Student: What surface of the target does this binder cover?

Tutor: The target is a bacterial NYN domain-containing protein. The binder, an antibody Fv, covers a largely hydrophobic patch of helix and strand, bordered by acidic residues. Both the structures and the binding outcomes we discuss come from computation, not experiment.

Student: Here is the target sequence: MKEKEKIALFIDADNAPASKIDKVLSELARHGVVNIRKAYGNWKNPSLKPWEDALHEFAIQPVQQFDLAKGKNTTDMALVIDVMDVLYTKDVDVICLVSSD

And here are the starting heavy and light chains: VH: EVQLVESGPALVKPTQTLTLTCSFSGFSLNTNGEHVSWIRQPPGKALEWLALILHLLRSDYITYSSSLKTRLTISKDTSKSQVVLTMTNMDPVDTATYYCARPYNQGMMLRGGFRLWGRGTLVTVSS VL: QPVLTQPPSASGTPGQRVTISCSGSSSFIRRNRFSWYQQVPGTAPKLLIYGNNRRPSGVPDRFSGSKSATSASLAISGLQSEDEADYYCAAPSRGRDSFVVFGGGTKLTVL

Predicted starting complex, target first:
């Protein structure tokens, strides 16, 4: 008997379109249960306005990132810390990272 | 067809600096979630993790074993498909087989453990 | 630094079931997912189990992993002569200064 995989979803919202997240979640549901859903970004940025309905509709936790210094990737650091924590310490089988890259 | 191959000197004298190269094919270290670790194994002893380099989003992240961090430097050269480990002030206790390894990662999904290993390269530290 | 303790040796006869343990502090065992590696002498380690109990493609189902409150375990059923090897448990460390801790290893002899 094959158990469904436990999936953690991390979204770099500053660099990912909100319009595709429904398809991403539908595809992940074929493979397992998405227990962790987090989106990282500077939510004061108007370009992230399209995420408003998607975050609520899909129960995605927004994680606020602030600009610290010019040229620094503060969203990247928080996301990386959380990804590494899940990869080695949590009861999760698969990590899905959504970004333009 | 993902492959990792370690190369470097078979013999190093005490106090010298060791430079090891992990040559890889079939993946890019500029893809999110890709990472390479160095792991060593003294003859007849347990495996010991040394360092990693991880590409995530737009940056590289490096972590070293705390006990060895002052002696280790890891870097990558994506144009040559190489990861390089440098270890200073070598001592006979550093005699070991050195491996590079990577977790099994595929696109947007990650899987745990070190799935892929190079064959290892034995480094002997002796006068 | 966390320490993972394995028995230095284990043995069994062909067809039997052998269990190899990996123990540490109860908090470390509880909080971490465990991997197991097989190493035939002279070769690189091979991943047998990840995520406590999952097998990568190509690993026979006679290899299984489990975790209790105080230890992680690798079980080998239907023991075969080719299973004679060293076996290592591993888990990530919480300290961020060391990403993976390996157990001391268990040499399995098939009698």
């Amino acid at each position: 008997m094959k158990e469904k995989e436990k999936i953690a979803l991390f979204i770099d919202a500053d660099n990912a379109p909100a319009s595709k997240i429904d398809k991403v979640l539908s595809e992940l549901a074929r493979h397992g249960v998405v227990n962790i859903r987090k989106a990282y970004g500077n939510w004061k940025n108007p370009s992230l306005k399209p995420w408003e309905d998607a975050l609520h509709e899909f129960a995605i936790q927004p994680v606020q990132q602030f600009d610290l210094a010019k040229g620094k990737n503060t969203t990247d650091m928080a996301l990386v810390i959380d990804v590494m924590d899940v990869l080695y310490t949590k009861d999760v089988d698969v990590i899905c990272l959504v970004s333009s890259d | 067809e993902v492959q990792l191959v370690e190369s470097g000197p078979a013999l190093v004298k005490p106090t010298q600096t060791l430079t090891l190269t992990c040559s890889f094919s079939g993946f890019s270290l500029n893809t999110n979630g890709e990472h390479v670790s160095w792991i060593r194994q003294p003859p007849g002893k347990a495996l010991e993790w040394l360092a990693l380099i991880l590409h995530l989003l737009r940056s590289d992240y490096i972590t070293y074993s705390s006990s060895l961090k002052t002696r280790l430097t890891i870097s990558k050269d994506t144009s040559k498909s190489q990861v390089v480990l440098t270890m200073t002030n070598m001592d006979p206790v550093d005699t070991a087989t050195y491996y590079c390894a990577r977790p099994y990662n595929q696109g947007m999904m990650l899987r745990g453990g070190f799935r892929l290993w190079g064959r290892g390269t034995l480094v002997t530290v002796s006068s | 630094q966390p320490v993972l303790t394995q028995p230095p040796s284990a043995s069994g006869t062909p067809g039997q079931r052998v269990t190899i343990s990996c123990s540490g502090s109860s908090s470390f065992i509880r909080r971490n997912r465990f991997s197991w590696y097989q190493q035939v002498p002279g070769t690189a380690p091979k991943l047998l189990i990840y995520g406590n109990n999952r097998r990568p493609s190509g690993v026979p189902d006679r290899f299984s992993g489990s975790k209790s409150a105080t230890s992680a375990s690798l079980a080998i059923s239907g023991l075969q002569s080719e299973d004679e090897a060293d076996y290592y448990c591993a888990a990530p460390s919480r300290g961020r200064d060391s990403f993976v801790v390996f157990g001391g290893g268990t040499k399995l002899t098939v009698l």

Numbering runs sequentially along each chain, and the template is the best design so far. What happens in the first step, heavy R58L + heavy M109Y?

Tutor: It is predicted to destabilize the complex severely. Originally, Arg58 in CDR-H2 forms salt bridges with target Asp12, Asp76 and Asp101, while Met109 in CDR-H3 rests against target Val94. Leucine cannot pair with those acids, and tyrosine may be too bulky, but the variant has no reliable pose from which to assign blame.

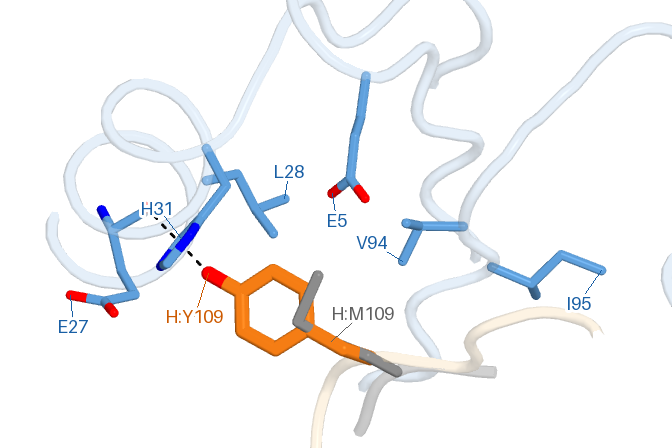
Heavy M109Y near target Leu28, His31 and Val94, with the old side chain gray, the new one orange and target residues blue. The close-ups each come from a single predicted structure, whose polar contacts are dashed; some don't hold up in repeat predictions, and the text doesn't count them.

Student: What about heavy G33L + heavy L56I?

Tutor: That scores above the start and becomes the template. In CDR-H1, Gly33 has no stable contact, whereas leucine reaches target Ile95 and Leu97. Ile56 keeps target Val80 and Val83 and trades Leu97 for Met84, while heavy Leu57 picks up Leu97. Fuller hydrophobic coverage probably helps, though neither substitution is tested alone.

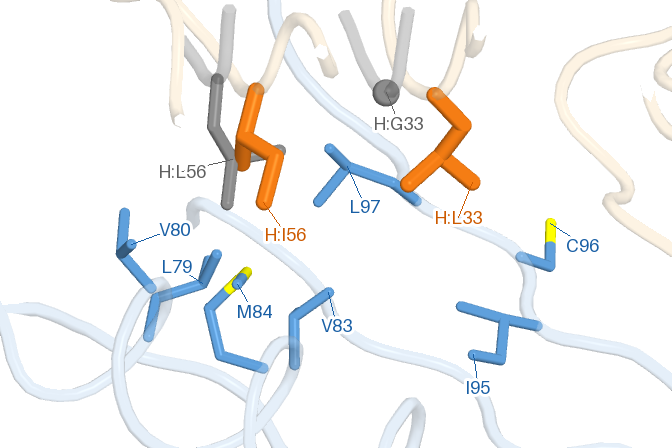
Heavy G33L and L56I among target Val80, Val83, Met84, Ile95 and Leu97.

Student: And heavy N32D + heavy S59V?

Tutor: The pair ranks worse. Asp32 lies against target Leu97 just as asparagine does. Val59 gives up serine's faint touch on target Thr74, and heavy Ile56 loses target Met84. These small changes leave the cause uncertain.

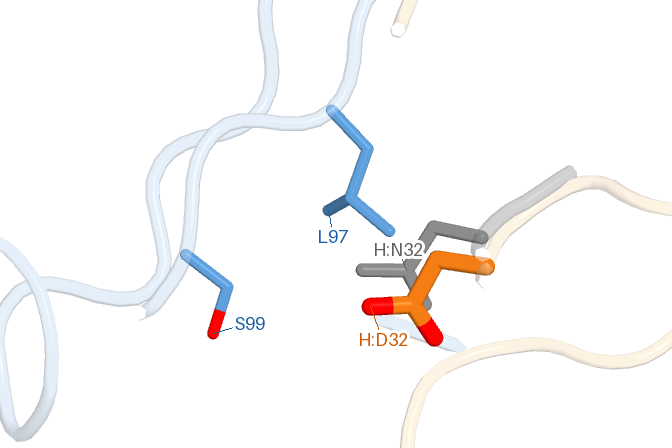
Heavy N32D beside target Leu97 and Ser99.

Student: Next is heavy L33M + heavy L54V + heavy L57H.

Tutor: This is a predicted loss. Met33 keeps leucine's partners, but Val54 no longer grazes target Met84 and Leu87. His57 hydrogen-bonds to target Asp12 and Asp76 while abandoning Leu79 and Leu97. The pose shifts, separating heavy Met109 from target Leu28 and His31 and breaking heavy Leu110's backbone bond to target Ile95. The new polar contacts apparently don't compensate.

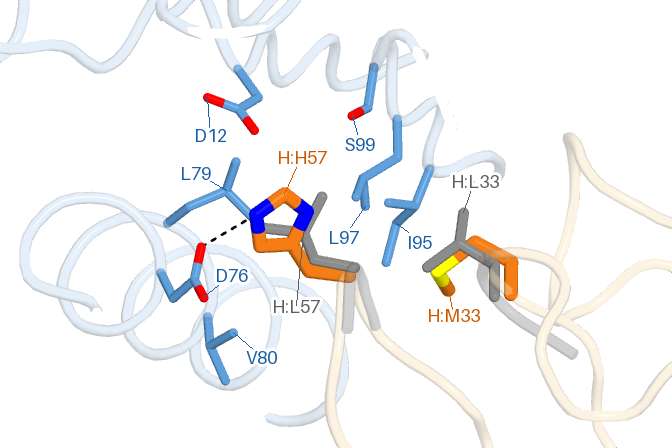
Heavy L57H and L33M near target Asp12, Asp76, Ile95 and Leu97.

Student: How does heavy L54N + heavy M109N + heavy L110V fare?

Tutor: It underperforms in silico. The template's Met109 nestles among target Leu28, His31, Val94 and Cys96, a site that short, polar asparagine seems unable to fill. Asn54 only brushes target Leu87. In the shifted pose, Val110 contacts target Leu87 and Ile95 but lacks the backbone bond, and heavy Arg111 loses its salt bridge to target Glu5.

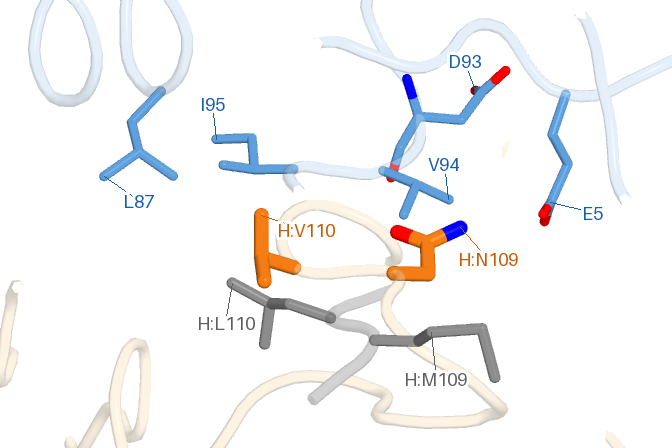
Heavy M109N and L110V near target Leu87, Val94 and Ile95, with the old binder laid onto the new pose.

Student: What of heavy L110V + light S93K + light G95A?

Tutor: The prediction is essentially unchanged, so the template stays. This time Val110 retains the bond to target Ile95, which uses main-chain atoms and need not depend on leucine. In CDR-L3, Lys93 skims target Tyr88 as serine does, and position 95 still has no lasting partner.

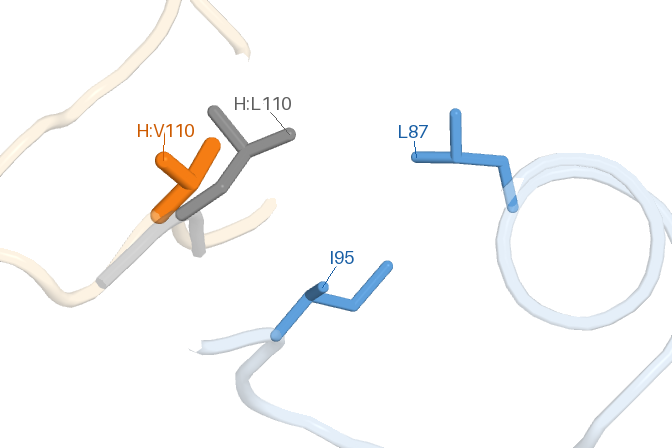
Heavy L110V beside target Leu87 and Ile95.

Student: Then heavy I56R + heavy Y61T?

Tutor: They are predicted to destabilize the complex. Arg56 keeps target Val80 but loses Val83 and Met84. Thr61 lacks tyrosine's contact with Val80, and heavy Thr63 loses its hydrogen bond to target Tyr88. A charge and a shorter side chain probably suit this nonpolar helix face poorly.

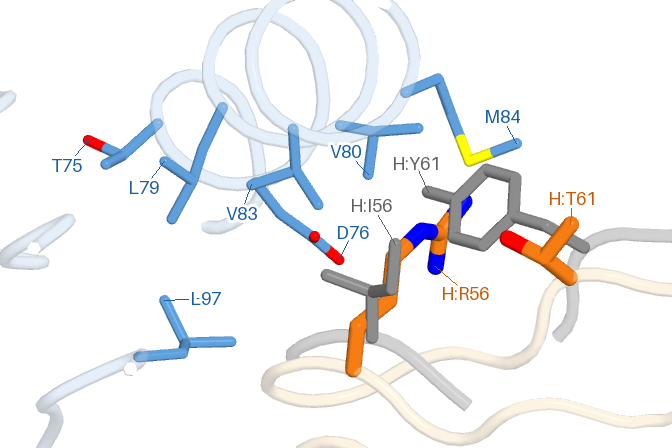
Heavy I56R and Y61T near target Val80, Val83 and Met84.

Student: And heavy I56V + heavy Y61F + heavy R111H?

Tutor: That scores below the template. Val56 reaches only target Val80, and Phe61 moves from Val80 to Met84. His111 loses arginine's salt bridge to target Glu5 and its packing on Val94. Reduced reach at 56 or lost charge at 111 could each matter.

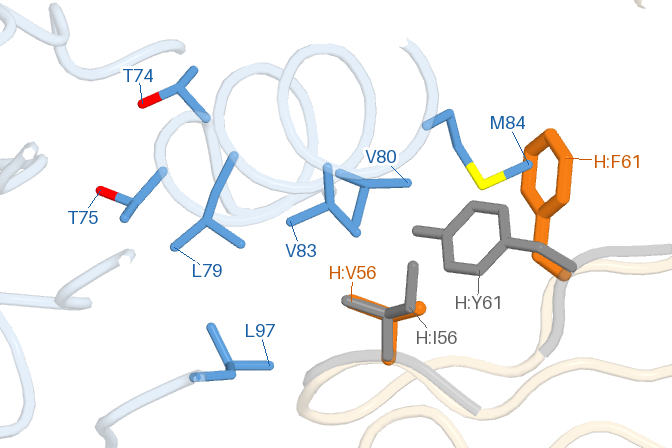
Heavy I56V and Y61F near target Val80, Val83 and Met84.

Student: What does heavy L33S + light N32W do?

Tutor: It brings a large predicted loss. Ser33 leaves target Ile95 and Leu97, and heavy Met109 loses target Leu28. In CDR-L1, Trp32 drops asparagine's marginal contacts with target Tyr88 and Thr89. I suspect the missing leucine, although tryptophan may contribute.

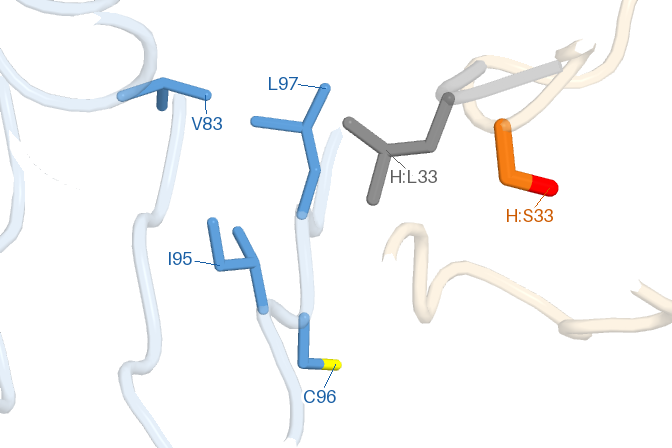
Heavy L33S near target Ile95 and Leu97.

Student: How about light N32K + light R54F?

Tutor: This outperforms the template in silico and replaces it. Lys32 touches the target as faintly as asparagine. In CDR-L2, Arg54 has a salt bridge to target Asp93 and hydrogen bonds to the backbone of Glu3 and Lys4. Phenylalanine instead lies across Glu3, Lys4, Glu5 and Asp93, and heavy Gly112 gains a backbone bond to Asp93. Charged residues also have carbon atoms for a ring to rest on, which may explain the gain.

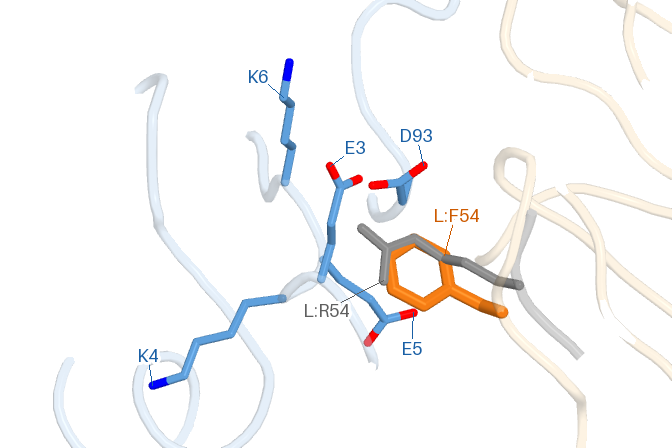
Light R54F against target Glu3, Lys4, Glu5 and Asp93.

Student: Next comes heavy N32D + heavy M108I + light N53S.

Tutor: These are predicted to stabilize the complex, and all carry forward. Asp32 stays against target Leu97. Ile108 trades methionine's backbone bond with Leu97 for packing on target Cys96, and Ser53 turns a slight touch on target Glu3 into a hydrogen bond. Heavy Leu54 also settles against target Leu87, and heavy Arg58 pairs with target Asp12. Credit cannot be divided, but N32D, earlier part of a predicted loss, looks tolerable here.

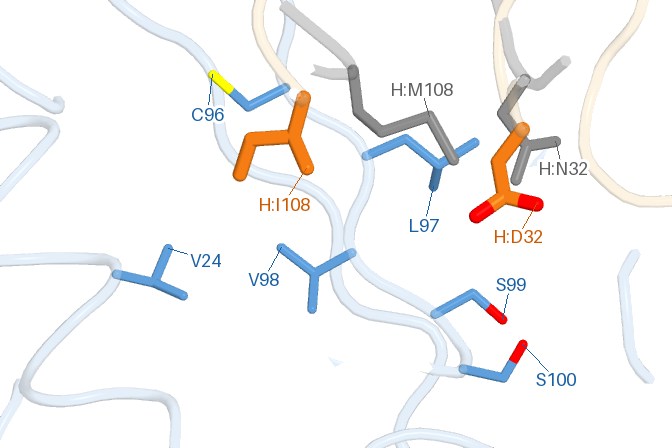
Heavy M108I and N32D near target Cys96, Leu97 and Ser99.

Student: What about heavy G112P + light R94K?

Tutor: It ranks level, so neither is kept. Proline, which has no backbone NH, loses glycine's bond to target Asp93. Heavy Arg111 swaps a hydrogen bond to target His31 for contact with Val94, perhaps compensating. Light position 94 has no persistent contact either way.

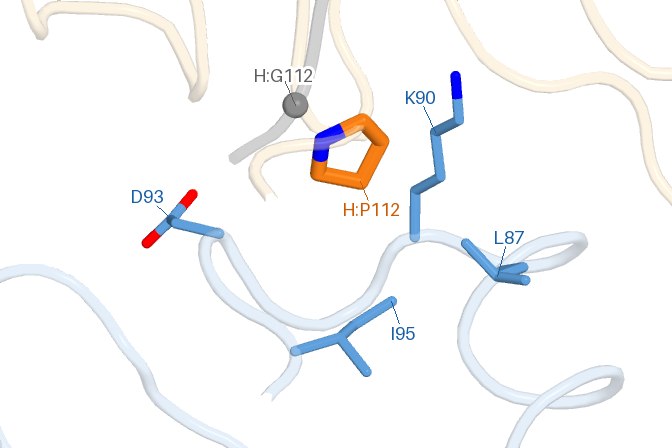
Heavy G112P near target Leu87, Asp93 and Ile95.

Student: And heavy S59I + heavy M109L?

Tutor: That ranks worse. Unlike serine, Ile59 contacts target Asp76, Met77 and Val80. However, Leu109 keeps only target Val94 and Cys96, losing Leu28 and His31, and heavy Leu54 loses target Leu87. Branched leucine may lack methionine's reach.

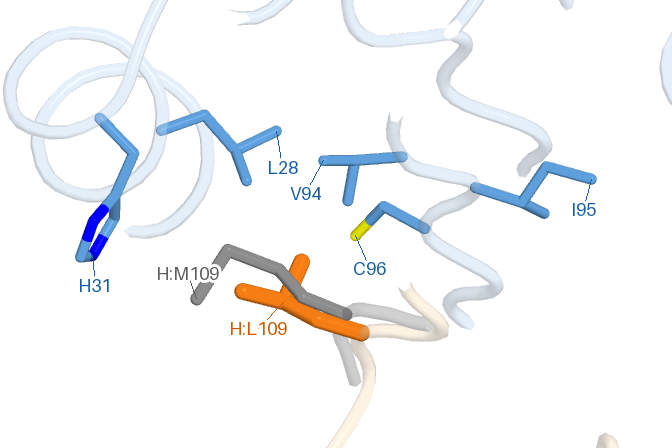
Heavy M109L near target Leu28, His31, Val94 and Cys96.

Student: Suppose it is heavy M109L + light S98K?

Tutor: The result is a predicted loss. Leu109 again misses target Leu28 and His31, and light Ser53 loses its bond to target Glu3. Neither serine nor lysine at light 98 engages the target, so suspicion falls on the leucine.

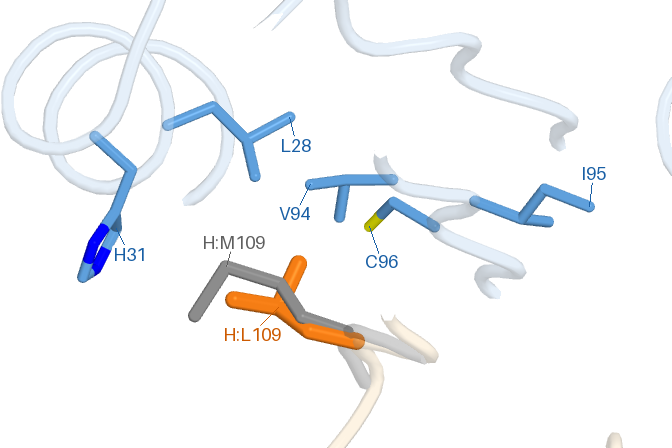
Heavy M109L with target Leu28, His31, Val94 and Cys96.

Student: And heavy G112P + light S98K?

Tutor: It scores about the same as the template. Pro112 repeats its earlier exchange of contacts, and Lys98 remains unengaged. That apparent tolerance of lysine further implicates M109L in the previous step.

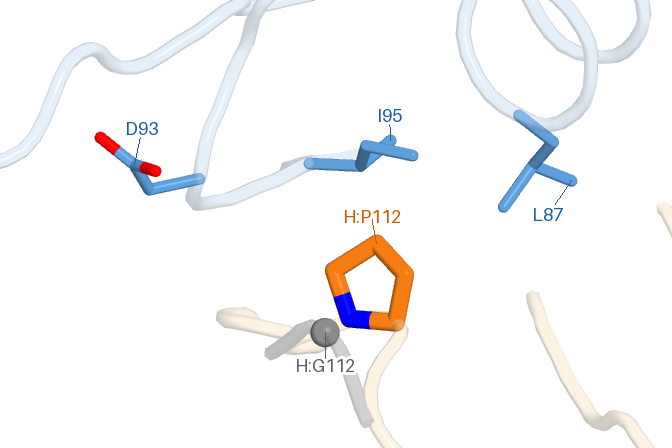
Heavy G112P beside target Leu87, Asp93 and Ile95.

Student: What follows from heavy L54N + light S93Y?

Tutor: The design underperforms in silico. Asn54 gives up leucine's packing on target Leu87, and Tyr93 loses serine's slight contact with target Tyr88. Heavy Ile56 also loses target Val83, while heavy Leu57 and Arg58 lose target Asp12. Leu54 may help seat the whole CDR-H2 loop.

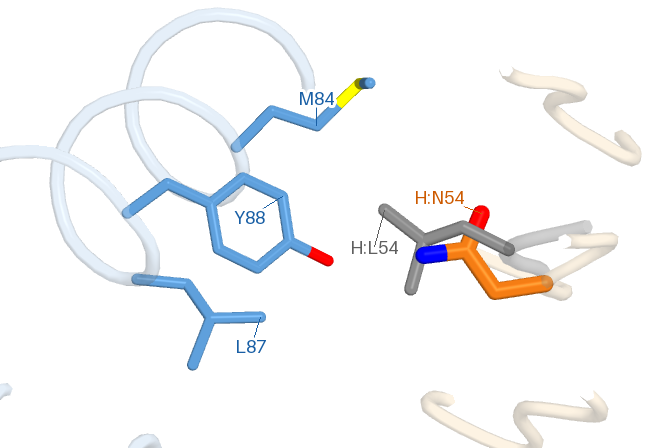
Heavy L54N near target Met84, Leu87 and Tyr88.

Student: How does heavy G112P + light R31K compare?

Tutor: There is no clear predicted change. Pro112 again forfeits the bond to target Asp93. Lys31 keeps arginine's charge and newly grazes target Asp91, while light Arg33 loses packing on target Val92 and Asp93, seemingly at little net cost.

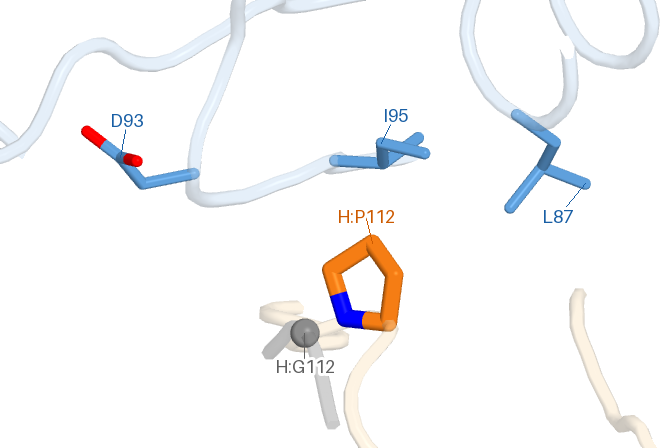
Heavy G112P alongside target Leu87, Asp93 and Ile95.

Student: And heavy S59I + light R94K?

Tutor: This scores below the template. Both positions start without stable contacts; Ile59 now only brushes target Met77, and Lys94 target Tyr88. Heavy Leu54 loses target Leu87, and light Arg33 loses packing on target Val92 and Asp93. Since R94K appears in a neutral step, Ile59 is the likelier cause, perhaps by disturbing its loop.

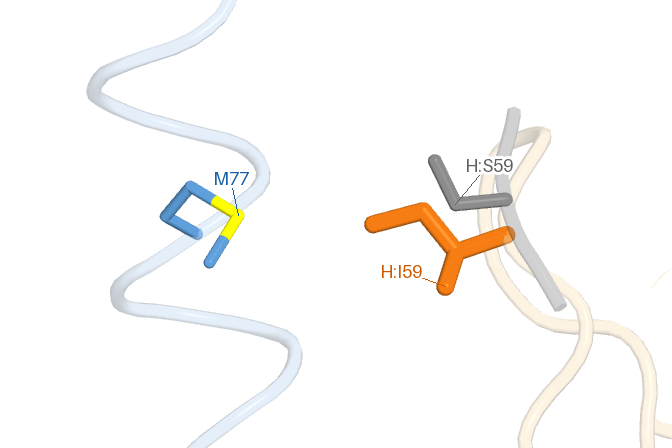
Heavy S59I beside target Met77.

Student: Which design is best overall?

Tutor: The one carrying heavy N32D + G33L + L56I + M108I and light N32K + N53S + R54F. It ranks far better than the start, with a confidently predicted interface.

Its sequences are: VH: EVQLVESGPALVKPTQTLTLTCSFSGFSLNTDLEHVSWIRQPPGKALEWLALILHILRSDYITYSSSLKTRLTISKDTSKSQVVLTMTNMDPVDTATYYCARPYNQGIMLRGGFRLWGRGTLVTVSS VL: QPVLTQPPSASGTPGQRVTISCSGSSSFIRRKRFSWYQQVPGTAPKLLIYGNSFRPSGVPDRFSGSKSATSASLAISGLQSEDEADYYCAAPSRGRDSFVVFGGGTKLTVL

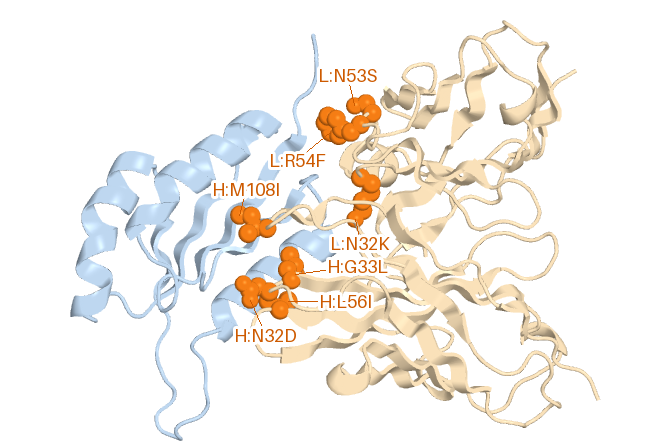
The final complex, with the target pale blue, the binder pale orange and side chains that differ from the start as orange spheres.

Student: So what does this target want from a binder?

Tutor: The predictions favor hydrophobic coverage of the center: heavy Leu33 on target Ile95 and Leu97, heavy Leu54, Ile56, Leu57 and Tyr61 along the helix from target Leu79 to Leu87, and heavy Ile108 on target Cys96. Long, flexible heavy Met109 reaches target Leu28 and His31, while heavy Leu110's backbone pairs with target Ile95.

At the rim, they favor heavy Arg58 against target Asp12 and Asp76, heavy Arg111 against target Glu5, and light Ser53 and aromatic Phe54 beside target Glu3.

They disfavor smaller or polar replacements in the hydrophobic center, losing those heavy-chain arginines, replacing heavy Met109, and branched hydrophobic residues at heavy 59, although each lesson is inferred from substitutions made in combination.